# Side-chain changes in a minibinder against a DinB-like domain-containing protein

The site on this DinB-like domain-containing protein from Actinomycetes posed a problem of mixed chemistry. Its largely helical surface placed aliphatic and aromatic side chains, which a binder could shield from water, beside amides and charged groups, which are costly to bury without a polar partner.

Target sequence: MTDAEYLWEPVGGCWSVRRRADGPGRGAAQLIGAGEWGRDGAPDSPWPPPLTTIAWRLDHLSETLMGRASHLGGDRTFTRAADVSPADAAGAIARIRRTAADWRRSLLQIAESDDDRTGLSSYPYGSDAEETFPSIVWWMNQEILHHGAEIALLRDLYVHRAR

Starting binder sequence: GNRIKIVISLDPDSKKDPYKFIFSKKNYEFKEEFQEFVKLKKEHHKLRKAIAESGDDDDDGDEDKKKLKKVEKQVLKFSDKILDLIEDVLE

Structure prediction before any mutation:
């Protein structure tokens, strides 16, 4: 995947990953995380929901994999405020590979136990009182399928963008 | 050129909103995996509800616990498979 496809905006005003020096995109209140690059975000979802680049989808999906893996069987040190977004497509692909591996490891480490147990993860909601192990796995599977399907669509649209 | 038409429902149990997918080759794999996600989630929910409604002395609850273990193993295999699908989409 080239950087041109990775950052391609099918319409104006897409949410993306941006240089922090350039500020957030249209309708975004902030660039999430730390470092030179950040993902467009807001505390409340705008209406209509923004379209996004592949960069935004990969960055969000990598964050969710890493955040869940940090909390589910990990050291619970992950925060969105300290997260560092990649600069380009190659960095984003390397990151999704690493965070997917971390999530796989979390799934393998979880012993069979009472499925009603809580206290497992305060990512992303700030409380660990509500979510059980099955709900966290279903949450992550839904994120993978949802954002994966949107990435596949954006790749199809990019192929047909100027034909 | 190819027509691309995507309709995705977040409520897989609904019959009011028929699904219509016109997908490229890569998108057909997501349709199949979404259908498997729905199937596994329904079976998991059904078994957990049946176990919760059983008493400790109910032999039917023991059989449902065995089925639940099998479904949870299938969910872990599914979770692994869909991560490979992300890799495939990025190539």

The 91-residue binder met the site mainly through two helices. All structures were computed models of the complex, and all outcomes were predictions drawn from them rather than measurements. Each variant was made from, and compared with, the parent sequence, meaning the best design up to that point.

## 1. Leu83Asp

With Leu83Asp on the binder, predicted affinity decreased sharply relative to the parent sequence. Leu83, in the binder's second helix, had rested against target Ala100, Arg104 and Ile144. The variant could not be placed reliably on the target, so its contacts were unknown, but burying a carboxylate in place of leucine was a plausible cause.

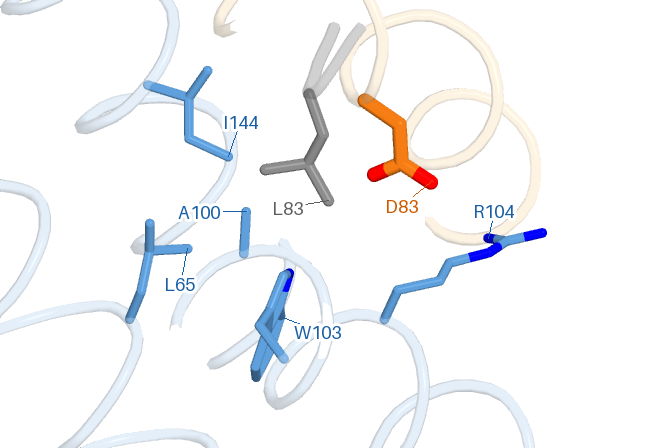
Leu83Asp, with the old side chain in gray, the new one in orange, and target Leu65, Ala100, Trp103, Arg104 and Ile144 in blue. Throughout, dashed lines are the polar contacts of just the one model drawn; the discussion ignores those that don't recur across predictions.

## 2. Lys20Gln

The complex with the binder bearing Lys20Gln was predicted to be about as tight as with the parent sequence, which was retained. Neither side chain at this position in the second strand touched the target consistently. Binder Phe34 gained contact with target Leu145, without evident benefit.

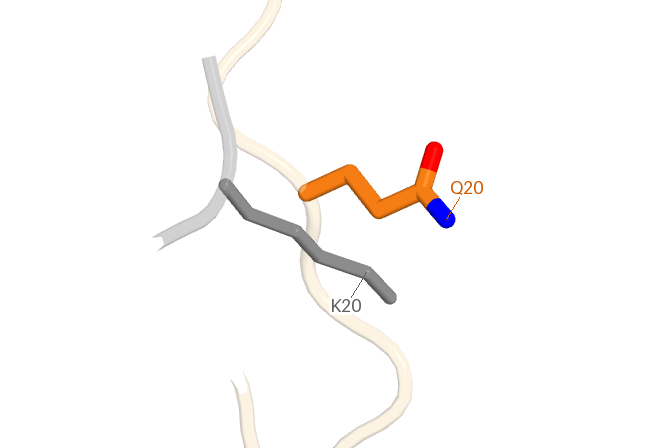
Lys20Gln, with no target residue near enough to be drawn.

## 3. Leu90Arg

As for Leu90Arg, the binder was predicted to bind far worse. At the end of the second helix, Leu90 had packed against target Leu58 and made a backbone hydrogen bond to target Arg155. Arginine instead lay against target Ile93 and Arg97, with a backbone hydrogen bond to target Met1, and the binder shifted. Losing a hydrophobic anchor and bringing a positive charge near Arg97 probably both contributed.

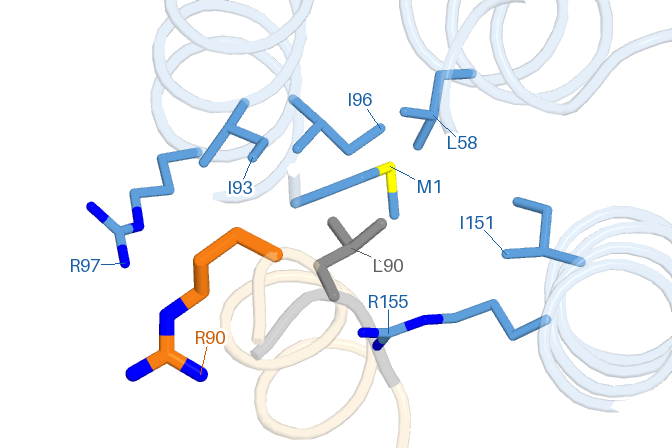
Leu90Arg among target Met1, Leu58, Ile93, Arg97 and Arg155.

## 4. Ser79Tyr

Ser79Tyr greatly decreased predicted affinity. Ser79, in the second helix, had hydrogen-bonded to target Asn141, whereas tyrosine leaned on target Arg104 and Leu107. The binder moved, breaking the salt bridge between its Arg48 and target Asp116. The ring was probably too large for this position.

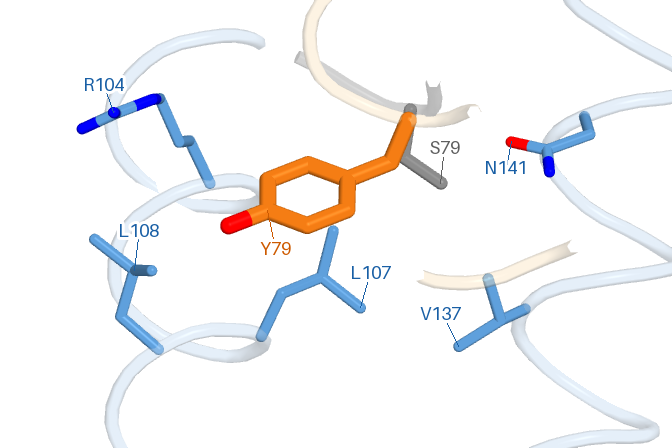
Ser79Tyr beside target Arg104, Leu107 and Asn141.

## 5. Phe30Leu/Glu33Tyr/Ile86Lys

The complex formed with Phe30Leu/Glu33Tyr/Ile86Lys was predicted to be much looser. In the first helix, Phe30 had covered target Leu145, Gly148, Ala149 and Ala152, of which leucine reached only Ala149. Binder position 33 merely grazed target Leu145 before and after. In the second helix, Ile86 had contacted target Leu61 and Ile144, but lysine turned toward target Ile96, Arg97 and Ala100. Lost hydrophobic packing at positions 30 and 86 was a reasonable explanation, although their effects could not be separated.

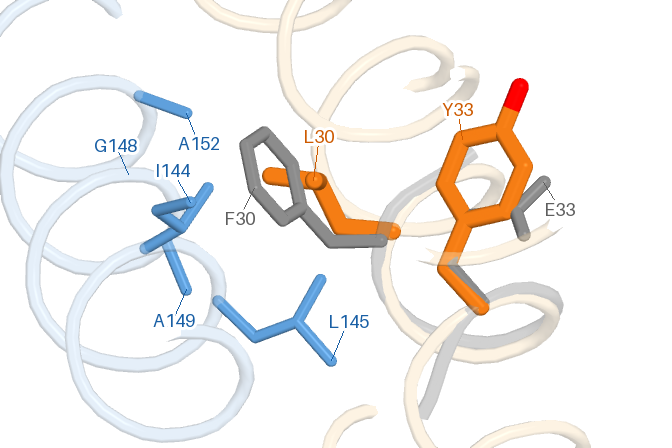
Phe30Leu and Glu33Tyr with target Leu145, Gly148, Ala149 and Ala152.

## 6. Asp80Tyr

With Asp80Tyr, the binder was expected to bind about as well as before, and the change was not kept. Asp80, in the second helix, had formed a salt bridge and a backbone hydrogen bond with target Arg104. Tyrosine lay against target Arg104, Leu107 and Leu108 in a shifted complex, so new packing may have offset the lost polar interactions.

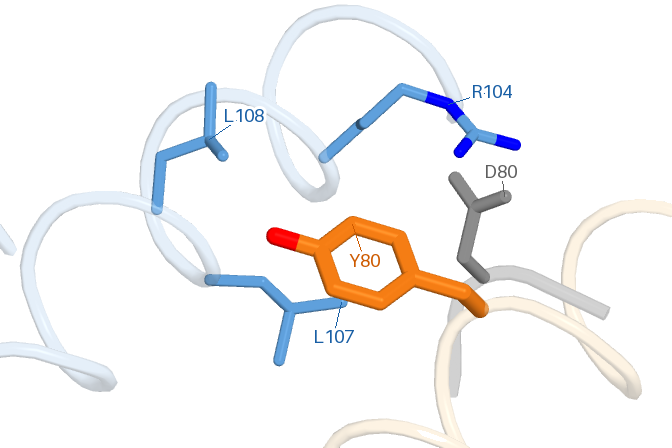
Asp80Tyr beside target Arg104, Leu107 and Leu108.

## 7. His44Tyr

His44Tyr increased predicted affinity, and this variant became the parent sequence. Both side chains at this first-helix position contacted target Pro134 and Trp138. The larger tyrosine ring may have covered the proline and indole surfaces more fully, although the unchanged partners left the cause uncertain. Binder Phe34 also met target Leu145, but it had done so in variants that brought no gain.

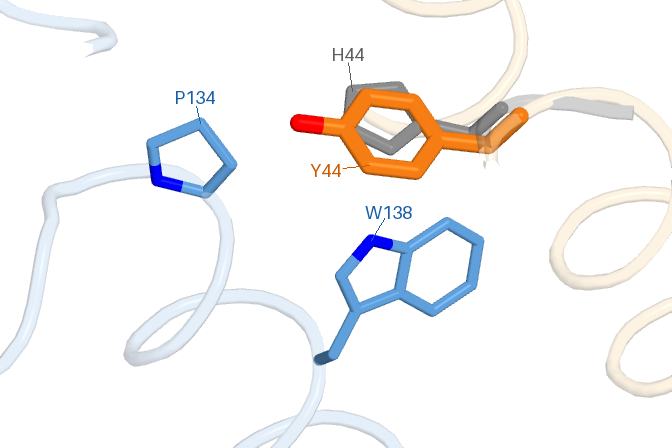
His44Tyr with target Pro134 and Trp138.

## 8. Ile82Ala

The complex bearing Ile82Ala was predicted to be looser than with the new parent sequence. Ile82, in the second helix, had touched target Asn141, Ile144 and Leu145, while alanine reached only Ile144. Shortening the side chain probably left a gap in the middle of the interface.

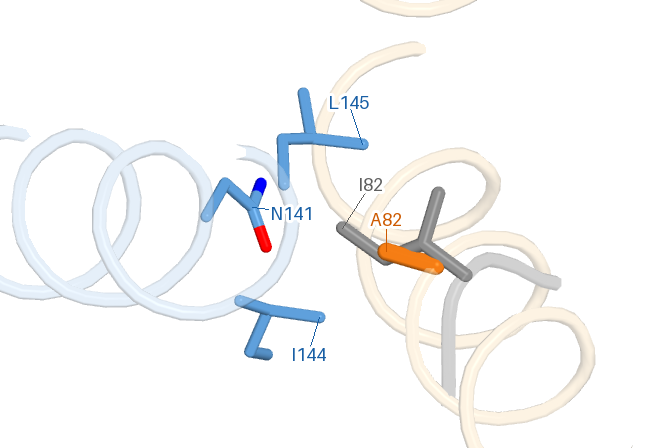
Ile82Ala opposite target Asn141, Ile144 and Leu145.

## 9. Ile22Val/Asn27Phe/Ser79Thr

As for Ile22Val/Asn27Phe/Ser79Thr, the binder was predicted to bind better, and all three changes entered the parent sequence. Position 22, in the second strand, had no persistent target contact in either form. In the first helix, Asn27 had touched target Ala152 and hydrogen-bonded to target Asp156. Phenylalanine gave up that bond and spread across target Ala149, Ala152 and Leu153, a nonpolar patch suited to a ring.

Binder Thr79 preserved the hydrogen bond to target Asn141 and added packing against that residue and target Leu107. Unlike tyrosine, it was apparently small enough to fit. The gain could have come from position 27, position 79 or both, as no variant isolated these changes.

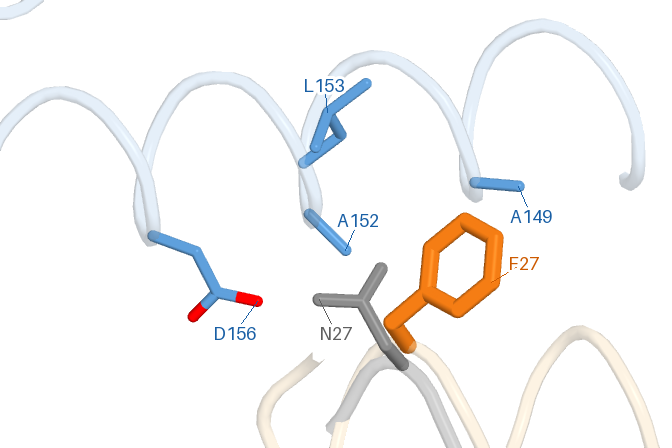
Asn27Phe with target Ala149, Ala152, Leu153 and Asp156.

## 10. Leu40Phe

With Leu40Phe on the binder, predicted affinity decreased. Leucine and phenylalanine at this first-helix position both rested on target Trp138, so the contacts did not explain the loss. The larger, stiffer side chain may have fitted less well.

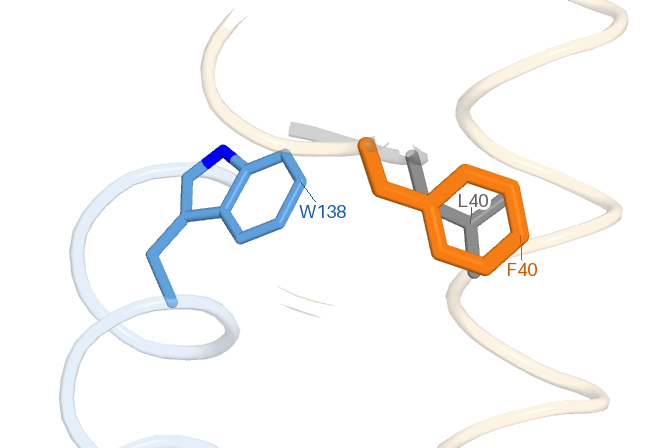
Leu40Phe beside target Trp138.

## 11. Pro12Val

The complex bearing Pro12Val was computed to be about as tight as before, and the parent sequence stood. Neither residue at this loop position engaged the target steadily. An added contact between binder Leu90 and target Ile93 made no evident difference.

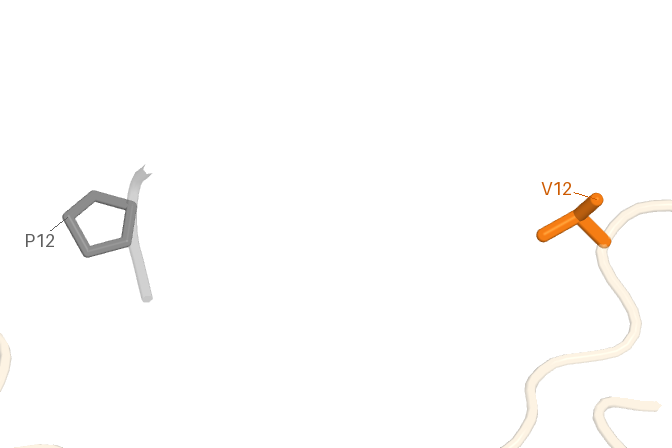
Pro12Val, with the old binder superimposed on the new pose and no target residue near enough to be drawn.

## 12. Phe37Tyr/Val75Ser/Ile82Ala

With Phe37Tyr/Val75Ser/Ile82Ala, the binder was predicted to bind far worse. Tyr37, in the first helix, kept the contacts of phenylalanine with target Trp138, Asn141, Gln142 and Leu145, adding hydrogen bonds to Gln142 and the Trp138 backbone. Ser75, in the second helix, touched target Trp138 as valine had and gained a backbone hydrogen bond to target Asn141. Binder Ala82 lost the contact of isoleucine with that asparagine.

Ile82Ala alone had been unfavorable in an earlier parent sequence. The larger loss here suggested that the new hydrogen bonds did not repay the cost of burying hydroxyl groups.

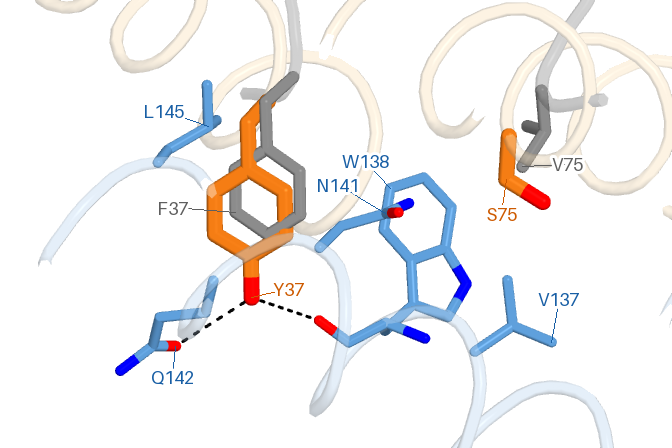
Phe37Tyr and Val75Ser with target Trp138, Asn141, Gln142 and Leu145.

## 13. Phe37Ile/Lys41Asn/Leu90Phe

Phe37Ile/Lys41Asn/Leu90Phe sharply decreased predicted affinity. Binder Ile37 retained target Trp138 but lost Asn141, Gln142 and Leu145. One turn along the binder helix, Lys41 had lain against the same tryptophan, whereas asparagine only brushed target Thr132 and Pro134. Binder Phe90 kept the interactions of leucine and added target Met1, Ile93 and Ile96. The binder shifted, and its Ser24 lost hydrogen bonding to target Asp156. Thinner packing along the first helix may have outweighed the additions, but no single change could be blamed.

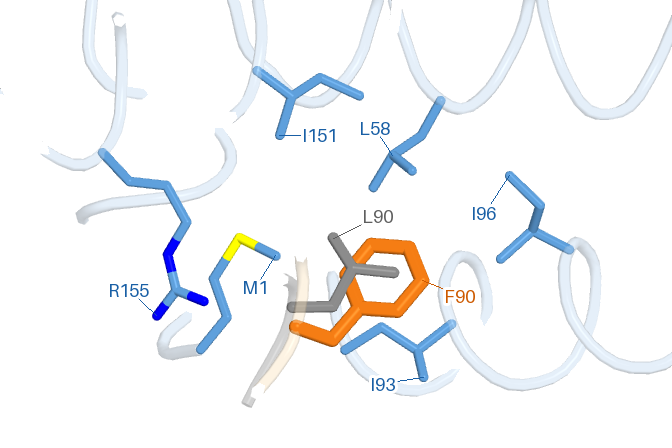
Leu90Phe among target Met1, Leu58, Ile93, Ile96 and Arg155.

## 14. Ser14Arg/Arg48Lys/Ile82Lys

The complex formed with Ser14Arg/Arg48Lys/Ile82Lys was predicted to be much looser. Binder loop position 14 made no lasting target contact before or after. Arg48, in the first helix, had formed salt bridges with target Asp115 and Asp116, which lysine did not maintain. Binder Lys82 still met target Asn141, Ile144 and Leu145, but brought a charge into largely nonpolar surroundings, and the binder moved. Both that charge and the lost salt bridges were plausible causes.

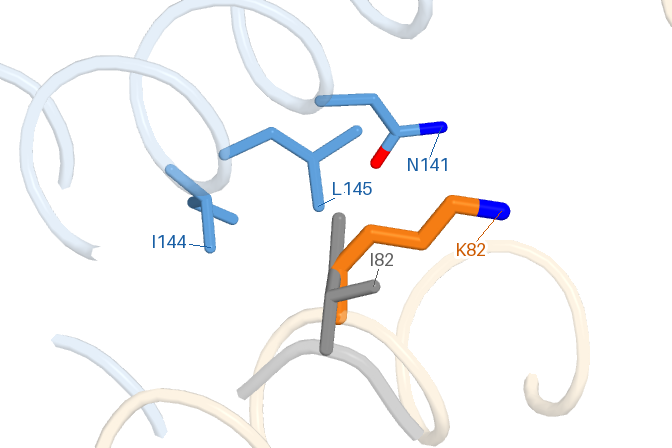
Ile82Lys opposite target Asn141, Ile144 and Leu145.

## 15. Glu33Tyr/Arg48Glu/Ile86Leu

As for Glu33Tyr/Arg48Glu/Ile86Leu, the binder was expected to bind worse. Its position 33 again only skimmed target Leu145. Binder Glu48 lost the salt bridges to target Asp115 and Asp116, whose charge it now shared. Binder Leu86 kept target Leu61 but exchanged Ile144 for Ile96. The charge reversal, the altered packing or both may have been responsible.

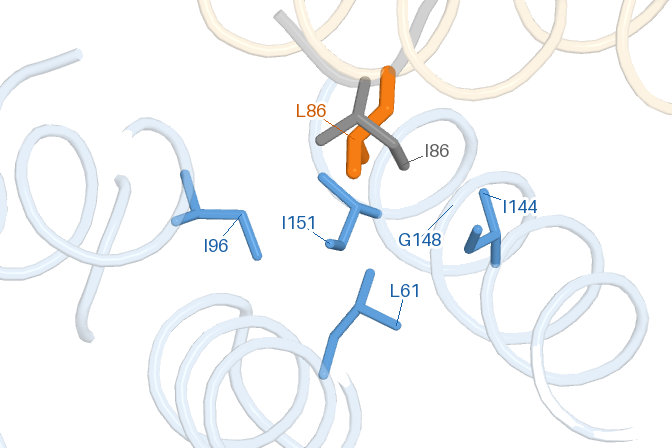
Ile86Leu among target Leu61, Ile96 and Ile144.

## 16. Ser9Pro

With Ser9Pro, predicted affinity roughly matched that of the parent sequence, and the change was not kept. Neither residue at this loop position held a contact with the target. Binder Tyr19 gained a hydrogen bond to the backbone of target His160 and touched target Arg163, without apparent advantage.

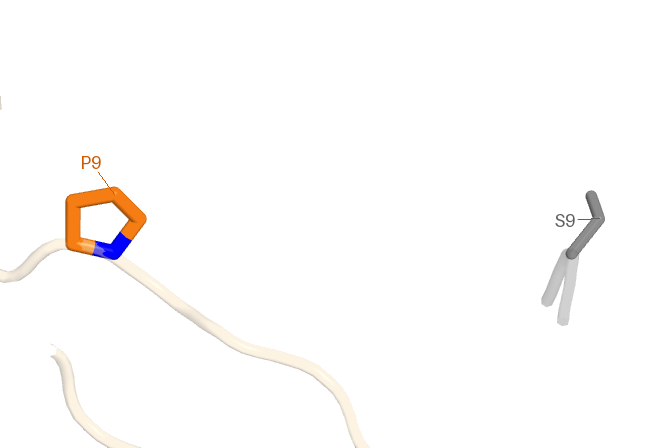
Ser9Pro, with the old binder superimposed on the new pose and no target residue near enough to be drawn.

## The resulting design and the preferences of the site

The best design carried Ile22Val/Asn27Phe/His44Tyr/Ser79Thr. It was predicted to bind better than the starting binder, and its interface was modelled with confidence.

Final binder sequence: GNRIKIVISLDPDSKKDPYKFVFSKKFYEFKEEFQEFVKLKKEYHKLRKAIAESGDDDDDGDEDKKKLKKVEKQVLKFTDKILDLIEDVLE

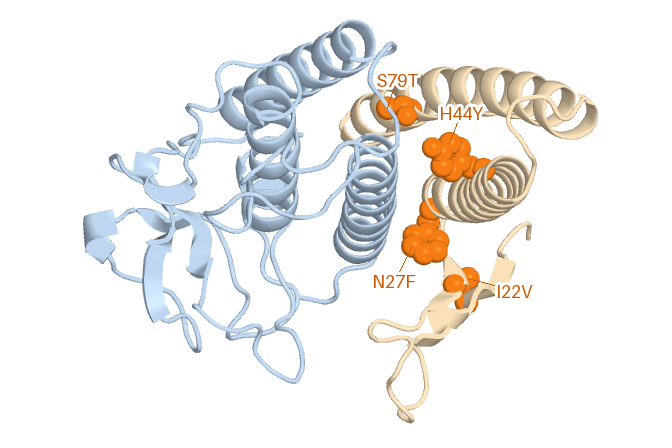
The whole final complex, with the target in pale blue, the binder in pale orange and the side chains that differ from the start as orange spheres.

The predictions favored a closely fitted hydrophobic face along the target helix running from Pro134 to Asp156. On the binder's first helix, this meant phenylalanines at 27, 30 and 37, leucine rather than phenylalanine at 40, and tyrosine at 44. On the second, it meant aliphatic residues at 75, 82, 83, 86 and 90, with a small hydroxyl-bearing residue at 79 to bond with target Asn141. Single changes supported the preferences at binder positions 40, 44, 82, 83 and 90 and the size limit at 79, while the rest were inferred from combined changes.

At the edge, the predictions appeared to favor binder Arg48 opposite target Asp115 and Asp116, whereas the salt bridge from binder Asp80 could be traded for packing. Binder positions 9, 12 and 20 tolerated the changes tried. The predictions argued against charge at binder positions 83 and 90, and probably 82 and 86, against a bulky ring at 79 or a shortened side chain at 82, and against assuming that extra hydrogen bonds would make up for lost nonpolar packing.